The starting design was a nanobody set against a DUF1905 domain-containing protein from Actinomycetes.

Target sequence: MSERPTYEFDAPLWRWDARKADSWVFASLPTDVADDVLEVAGGVTRGFGSVRVEVTLGGSVWRTSVFPDDEARTFVLPLKKAVRRAESVDVGDTVRLRLELVDVDLGG

Starting nanobody: QLQLVESGGGLVQAGGSMRLSCAASRNSIDEIAGWHRQAPGKQRELVAKIFVGFTYYADSVKGRFTISRDNTKNTVYLQMNSLKVEDTAVYYCAALDLDPGEFYWGQGTQVTVSS

The predicted pose of the binder on its target:
């Protein structure tokens, strides 16, 4: 039976370039969550230091990756437009995210 | 499936320049893309990455290498100037397609810098 690390947290949404309505929107992991992710997944990171995740926001579940933001000492999670539309969320909102590391097996 | 094909590698003398290209098989290169390299007997290391408008360079190449993107051609470039023997490695293009969150590698291109 696979046991994947799972986190729940609130995060505000922010836009990469506030002057461009079509730029990517992100949520930053709280630093304590990011520290645990790095500790647990540091040996299985993909290219660019990324970690594969399954994300739940409201009724939406999808897979993506989180990426290190070295200056902020955390990871950033991209939120695609389709999810933001489905969940009626946007820049400036704080959302409740559930994040599961898909390449880590704690029972192994 | 996203396919990445590197080109532009080969033999170059120290102090010279070389440009690597990475062509993607479909229009998704506007995500995270970049270059890694692996020298004989060493671990694969990140060289440069580009995400939207942000760039990152390893300290060992900063000021000498430039990553750029042409979204109209689905292509990412690595301009390598002032090449050193230590830059000898297989260079791998990489891309992350944020939907569905899959990571892709190219097959690699050899860069050999002779003294």

Residues are numbered sequentially along each chain, without an antibody numbering scheme. The nanobody surrounded the target's loop residue Phe48 with Ile32 of CDR1, Lys49 of CDR2, Ala94 and Phe103 of CDR3, and the framework residues His36 and Leu46. Its CDR2 also lay against target Trp16 and Phe26, while its CDR3 leucines, Leu96 and Leu98, met Phe67 on a target strand.

All structures and outcomes here were computed, and none was confirmed by experiment. Each design was built on the best one so far, called the template, and compared with it.

The first design had isoleucine in place of Ala33 in CDR1 and serine in place of Phe54 in CDR2. Ala33 had grazed target Phe48, and Phe54 had rested against target Trp16. Together the mutations were predicted to improve binding, and both entered the template. Ile33 still only grazed Phe48, and Ser54 hardly reached Trp16, so the contacts do not explain the gain.

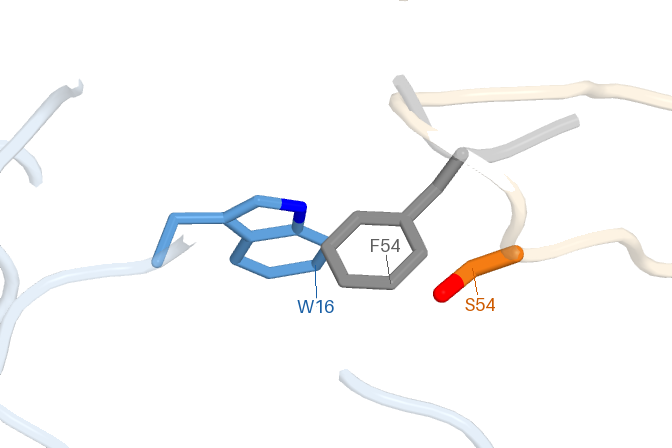
Serine in place of Phe54 beside target Trp16, with the old side chain gray, the new one orange and the target's residues blue. Each close-up shows one of several predicted models, with close polar atoms joined by dashes; a bond that most other predictions lack is treated as absent in the text.

Next came glycine in place of Val52 in CDR2 and threonine in place of Pro100 in CDR3. The valine had leaned on target Trp16, while the proline had brushed target Arg63 and Thr64. Predicted binding was far stronger, and this became the template. Both new residues made only light contact, and binder Asp99 lost its salt bridge to target Lys80. The loops may have benefited from greater backbone freedom, though neither mutation can be credited alone.

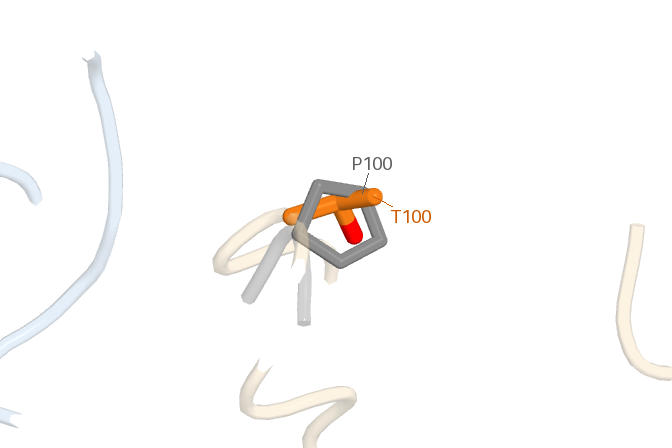
Threonine in place of Pro100, with no target residue near enough to be drawn.

Aspartate was then put in place of Phe103, a CDR3 residue whose ring had lain along target Arg46, Gly47 and Phe48. The modelled interaction got stronger, and the mutation was carried forward. Asp103 formed a salt bridge with Arg46 and a hydrogen bond to the Gly47 backbone, while binder Leu96 gained contact with target Ser50. Matching the loop's positive charge probably counted for more than covering it with a ring.

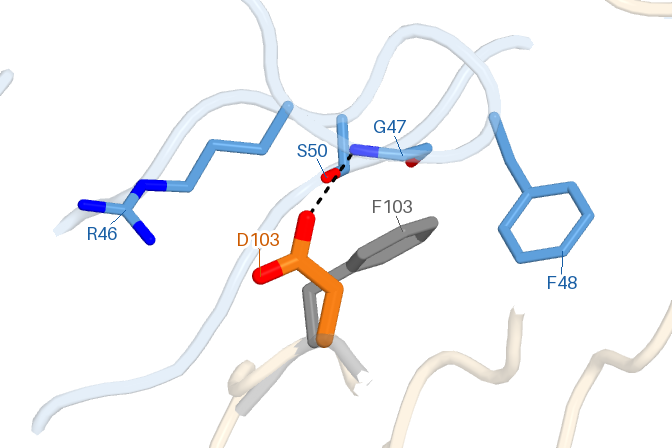
Aspartate in place of Phe103, with target Arg46, Gly47, Phe48 and Ser50.

Another design combined valine in place of Asp30 in CDR1 with valine in place of Ser54. Asp30 had made a backbone hydrogen bond to target Trp24, and Ser54 had sat at the edge of target Trp16. It was expected to be a weaker binder and was set aside. Val54 settled against Trp16, but Val30 found no steady partner. The lost bond may have mattered, or position 54 may suit a smaller residue.

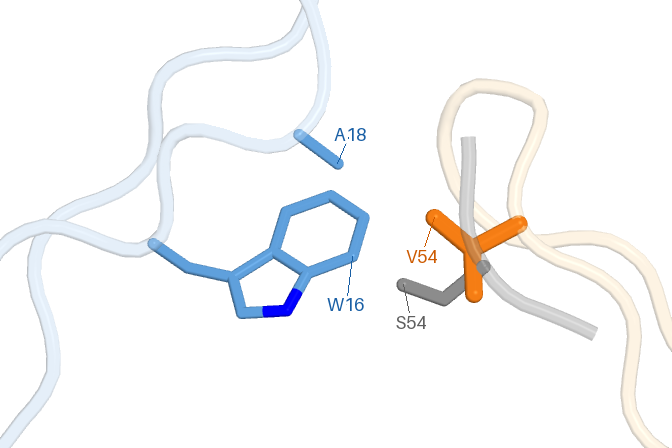
Valine in place of Ser54, near target Trp16 and Ala18.

In CDR2, glutamate was tried in place of Phe51, which had nestled among target Trp16, Trp24 and Phe26. This was predicted to weaken binding, so the template stood. Glu51 retained only Trp16, and binder Leu98 lost touch with target Pro78. A carboxylate is probably a poor substitute for a nonpolar ring in this aromatic cluster.

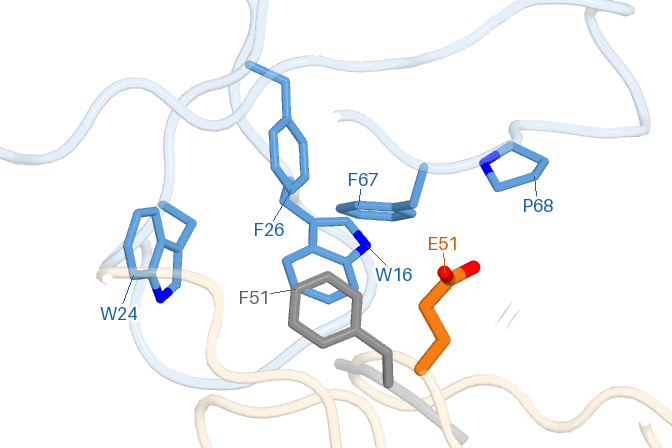
Glutamate in place of Phe51, with target Trp16, Trp24, Phe26, Phe67 and Pro68.

Tryptophan in place of Phe51 was paired with tyrosine in place of Ala95 in CDR3. Phe51 had occupied that same cluster, while Ala95 had skimmed target Phe48. Predicted binding was much weaker, and neither mutation was kept. Trp51 met target Trp16, Phe26 and Phe67 but gave up Trp24, and binder Leu98 again parted from target Pro78. Tyr95 gained no contact. Excess bulk at either position could have disturbed the fit.

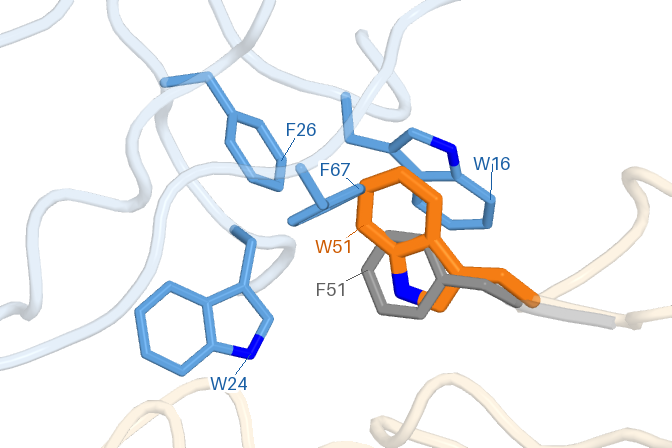
Tryptophan in place of Phe51, among target Trp16, Trp24, Phe26 and Phe67.

The next design carried tyrosine in place of Asp103, the partner of target Arg46 and the Gly47 backbone. The modelled interaction got far weaker, and aspartate stayed. Tyr103 lay against both residues and hydrogen-bonded to target Ser50 and Ser65, but the salt bridge and backbone bond were gone, as was binder Leu96's contact with Ser50. The new bonds apparently could not repay those losses.

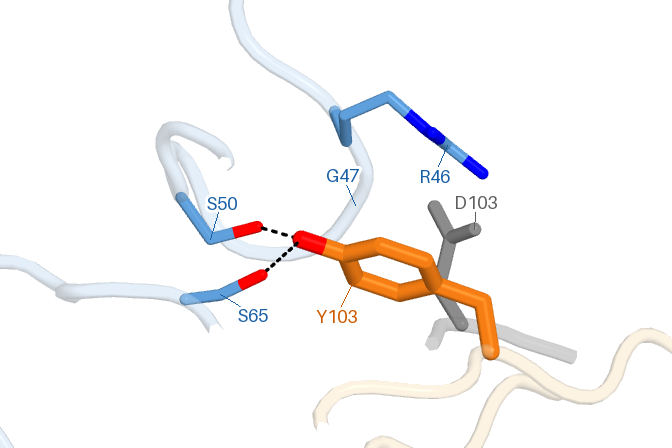
Tyrosine in place of Asp103, with target Arg46, Gly47, Ser50 and Ser65.

Within CDR2, glycine in place of Ser54 accompanied glutamate in place of Tyr56. The serine had scarcely reached target Trp16, and the tyrosine had rested on target Asp70. Predicted binding was about the same, leaving the template as it was. Gly54 had no lasting contact, and Glu56 brought a like charge near Asp70. That this was tolerated suggests a forgiving edge of the interface.

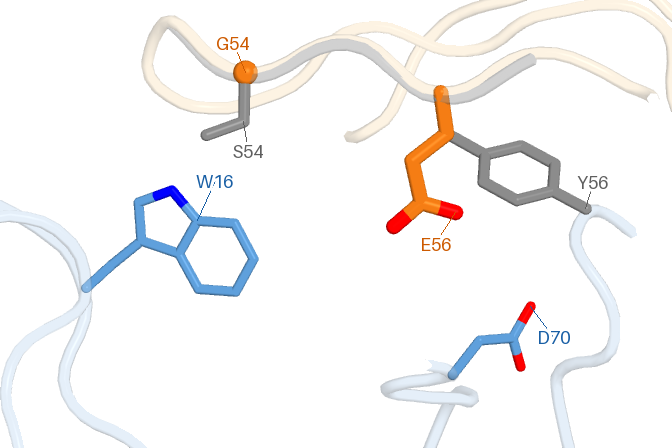
Glutamate in place of Tyr56 and glycine in place of Ser54, with target Trp16 and Asp70.

Glutamine in place of Asp103 put a neutral amide where the carboxylate had engaged target Arg46 and Gly47. The mutation was predicted to impair binding greatly and was dropped. Gln103 preserved the hydrogen bond to the Gly47 backbone and added one to target Ser50, which binder Leu96 no longer touched. Since the backbone bond survived, the missing salt bridge is the likelier cause.

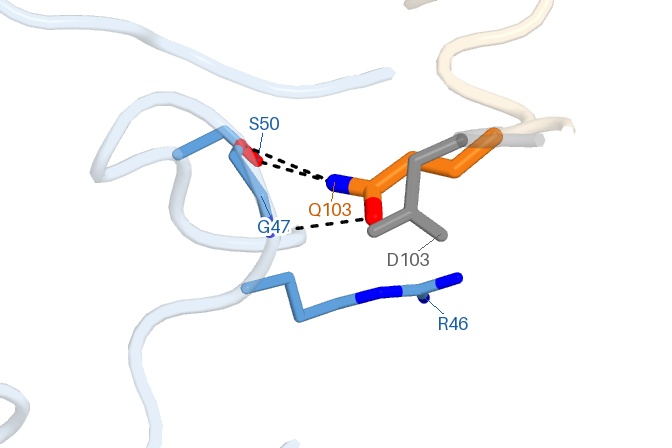
Glutamine in place of Asp103, beside target Arg46, Gly47 and Ser50.

Elsewhere in CDR3, isoleucine went in place of Asp99, which in this template again formed a salt bridge with target Lys80. The modelled interaction was essentially unchanged, and the mutation was not adopted. Ile99 leaned on target Trp24 instead, and binder Asp30 gained contact with that ring too. Either these contacts offset the loss, or the salt bridge contributed little.

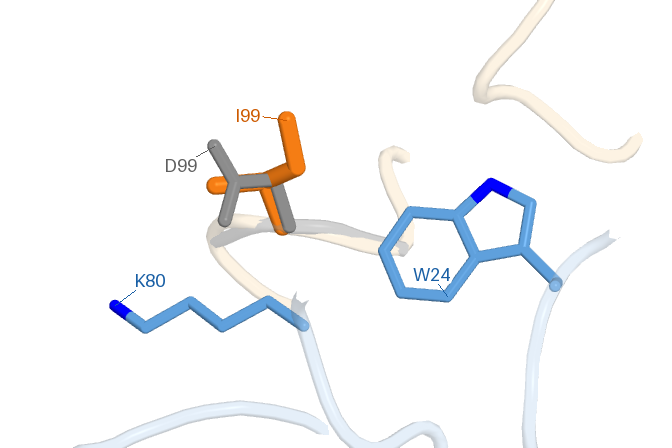
Isoleucine in place of Asp99, with target Trp24 and Lys80.

Phenylalanine was introduced in place of Leu96, a CDR3 side chain tucked against target Phe48, Ser50 and Phe67. This design was expected to be a much weaker binder, so leucine remained. Phe96 kept those neighbours and added target Ser65. However, hydrogen bonds from binder His36 to the Phe48 backbone and from the binder's Leu98 backbone to target Thr64 disappeared, and binder Phe51 left target Trp24. The larger ring may have wedged the surfaces apart.

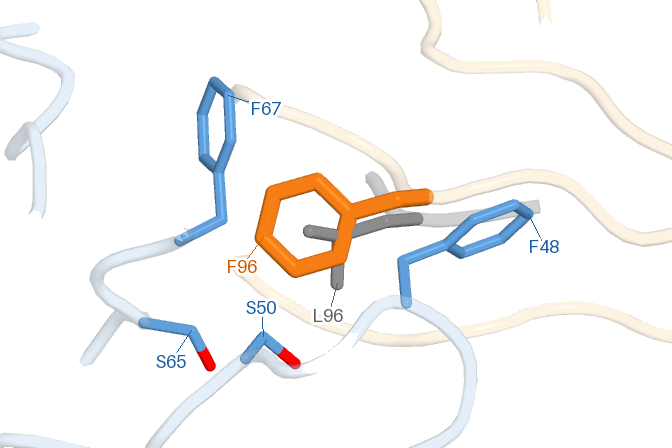
Phenylalanine in place of Leu96, among target Phe48, Ser50, Ser65 and Phe67.

A further CDR2 design had asparagine in place of Lys49 and leucine in place of Phe51. Lys49 had lain along target Phe48 and paired with target Asp70, while Phe51 had touched target Trp16, Trp24 and Phe26. The pair was predicted to weaken binding sharply and was discarded. Asn49 lost the salt bridge and hardly reached Phe48, and Leu51 met only Trp16. Both smaller side chains plausibly left gaps, though their effects cannot be separated.

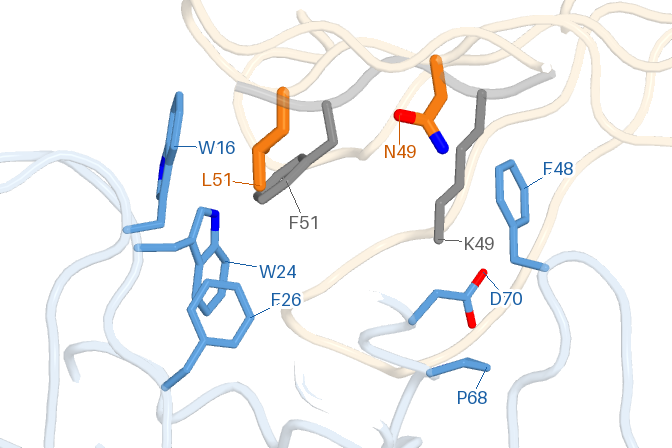
Leucine in place of Phe51 and asparagine in place of Lys49, with target Trp16, Trp24, Phe26, Phe48 and Asp70.

Phenylalanine in place of Tyr56 came with leucine in place of Asp103. Tyr56 had contacted target Asp70, and Asp103 had bonded to target Arg46 and Gly47. Predicted binding was weaker, and the template was retained. Phe56 stayed against Asp70, while Leu103 covered target Arg46, Gly47 and Phe48 without polar bonds. Given the other variants at 103, the lost charge was probably responsible.

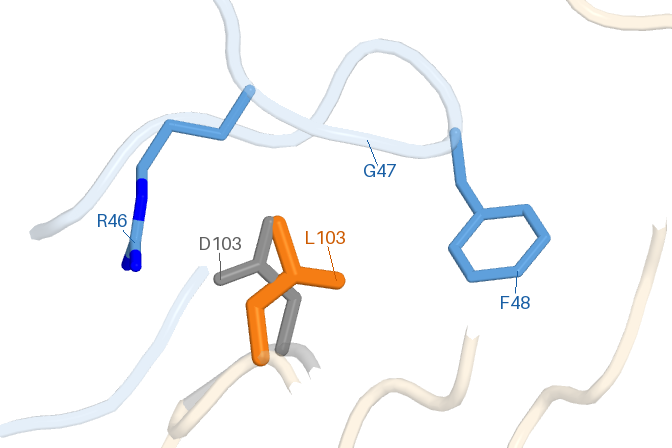
Leucine in place of Asp103, beside target Arg46, Gly47 and Phe48.

Isoleucine in place of Asp99 returned, now with leucine in place of Glu102. These CDR3 acids had formed salt bridges with target Lys80 and Arg52, respectively. Predicted binding held about level, and neither mutation was carried forward. Ile99 again met target Trp24, and Leu102 just brushed Arg52. Both bridges thus seemed more dispensable than the one made by binder Asp103.

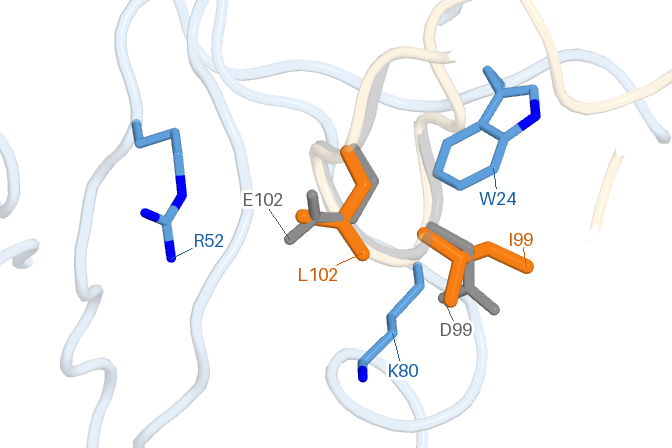
Isoleucine in place of Asp99 and leucine in place of Glu102, with target Trp24, Arg52 and Lys80.

Threonine in place of Ser28 in CDR1 was combined with glutamine in place of Glu102. The serine had lacked a steady target contact, whereas the glutamate had paired with target Arg52. The design was expected to bind about as well as the template, which stayed. Thr28 remained unengaged and Gln102 grazed target Arg46, further suggesting that the Arg52 bridge added little.

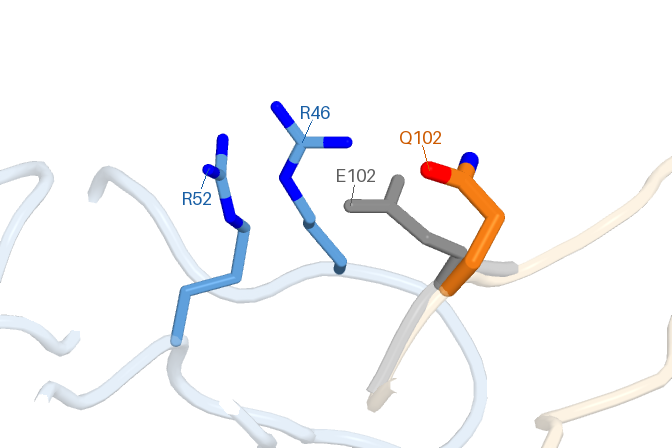
Glutamine in place of Glu102, near target Arg46 and Arg52.

Then came valine in place of Ile33 and tryptophan in place of Tyr56. Ile33 had lightly touched target Phe48, and Tyr56 had lain against target Asp70. The modelled interaction showed no clear change, so the template was kept. Val33 remained marginal, while Trp56 held the Asp70 contact and added a hydrogen bond to it. That bond may simply have replaced one to water.

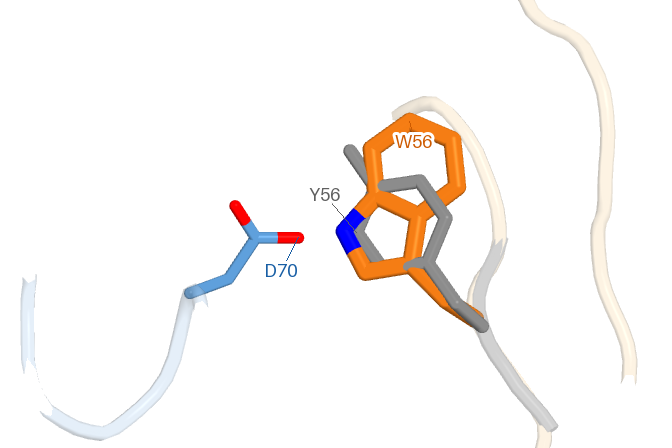
Tryptophan in place of Tyr56, beside target Asp70.

Glutamate was put in place of Gly101, whose backbone had hydrogen-bonded CDR3 to target Ser65. The mutation was predicted to impair binding severely and was left out. Glu101 formed a salt bridge with target Arg52 and hydrogen bonds with target Arg46, Thr64 and Ser65. Meanwhile, binder His36 and Leu98 lost their hydrogen bonds to the target, and binder Leu96 left target Ser50. Making room for a side chain probably displaced these established contacts.

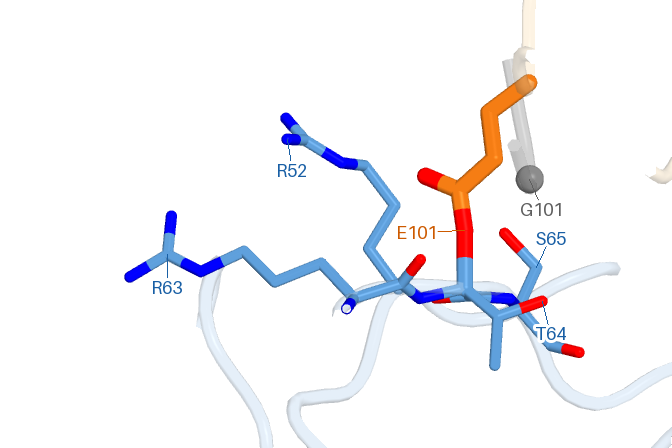
Glutamate in place of Gly101, with target Arg52, Arg63, Thr64 and Ser65.

Aspartate in place of Tyr56 was tested alongside isoleucine in place of Leu96. The tyrosine had adjoined target Asp70, and the leucine had touched target Phe48, Ser50 and Phe67. The modelled interaction got weaker, and both were set aside. Asp56 had no stable partner, Ile96 exchanged Ser50 for target Gly47, and binder Leu98 lost target Pro78. Because position 56 had tolerated glutamate, the altered branching at 96 is the likelier cause, though it was not tested alone.

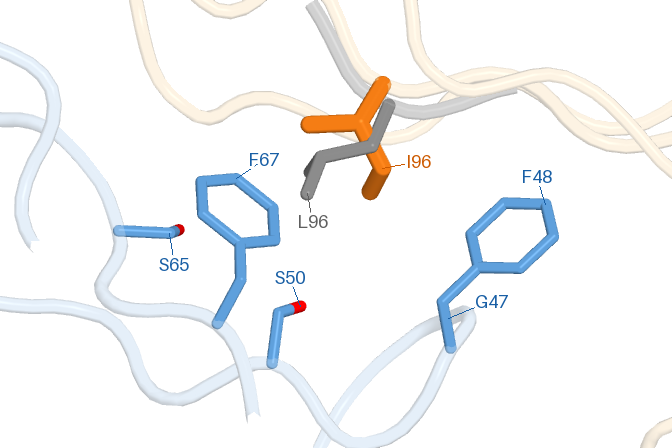
Isoleucine in place of Leu96, among target Gly47, Phe48, Ser50, Ser65 and Phe67.

In CDR1, tyrosine went in place of Gly34, which had only skirted target Phe48. Predicted binding was far weaker, and glycine stayed. Tyr34 pressed against Phe48, but binder His36 and Asp103 lost their hydrogen bonds to that target loop's backbone, and binder Leu96 separated from target Ser50. The ring likely took up space that the loop needed.

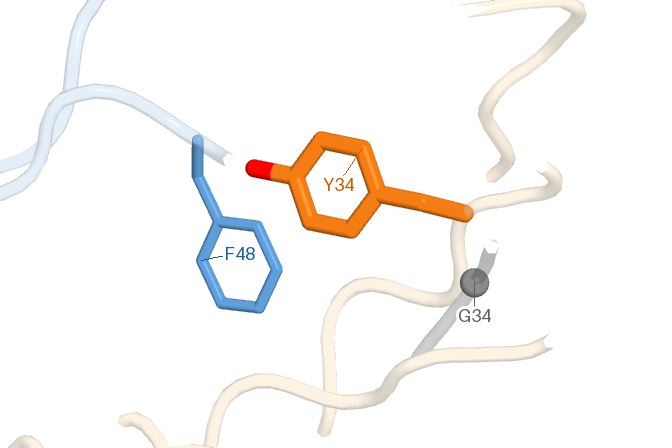
Tyrosine in place of Gly34, beside target Phe48.

The best design overall was the third, with isoleucine in place of Ala33, glycine in place of Val52, serine in place of Phe54, threonine in place of Pro100 and aspartate in place of Phe103. It was expected to be a far stronger binder than the starting design, and its interface was predicted with confidence.

Final nanobody: QLQLVESGGGLVQAGGSMRLSCAASRNSIDEIIGWHRQAPGKQRELVAKIFGGSTYYADSVKGRFTISRDNTKNTVYLQMNSLKVEDTAVYYCAALDLDTGEDYWGQGTQVTVSS

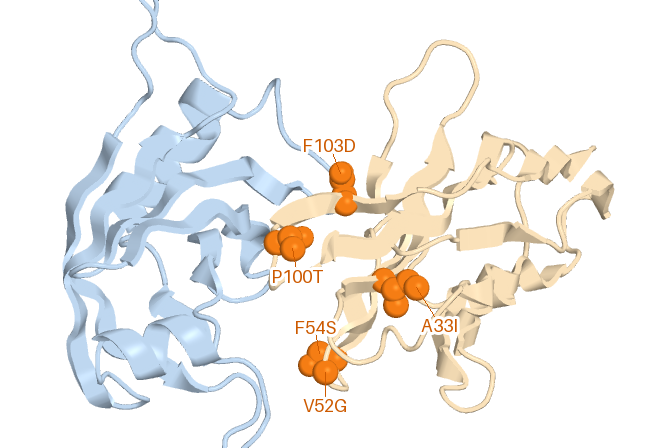
The whole final complex, with the target pale blue, the binder pale orange and the side chains that differ from the start as orange spheres.

Against this target, the predictions favor a binder that cradles the target's Phe48 loop without crowding it. Binder Ile32, His36, Leu46, Lys49, Ala94 and Trp105 line that cradle, and aspartate at 103 supplies a negative charge for target Arg46 that none of the neutral residues tried could match. The target's aromatic surface of Trp16, Trp24, Phe26 and Phe67 is best served by closely fitting nonpolar groups: phenylalanine at binder position 51 and leucine at 96, supported by Leu98, which was never varied. Glycine at 52 with threonine at 100 is favored as a pair, as is isoleucine at 33 with serine at 54.

The predictions leave latitude at binder positions 28, 56, 99 and 102. They argue against removing the charge at 103, adding one at 51, enlarging 96, or putting large side chains in place of Gly34 and Gly101. New contacts were generally a poor trade in these models when they cost the existing hydrogen bonds to the target's Phe48 loop and Thr64 strand.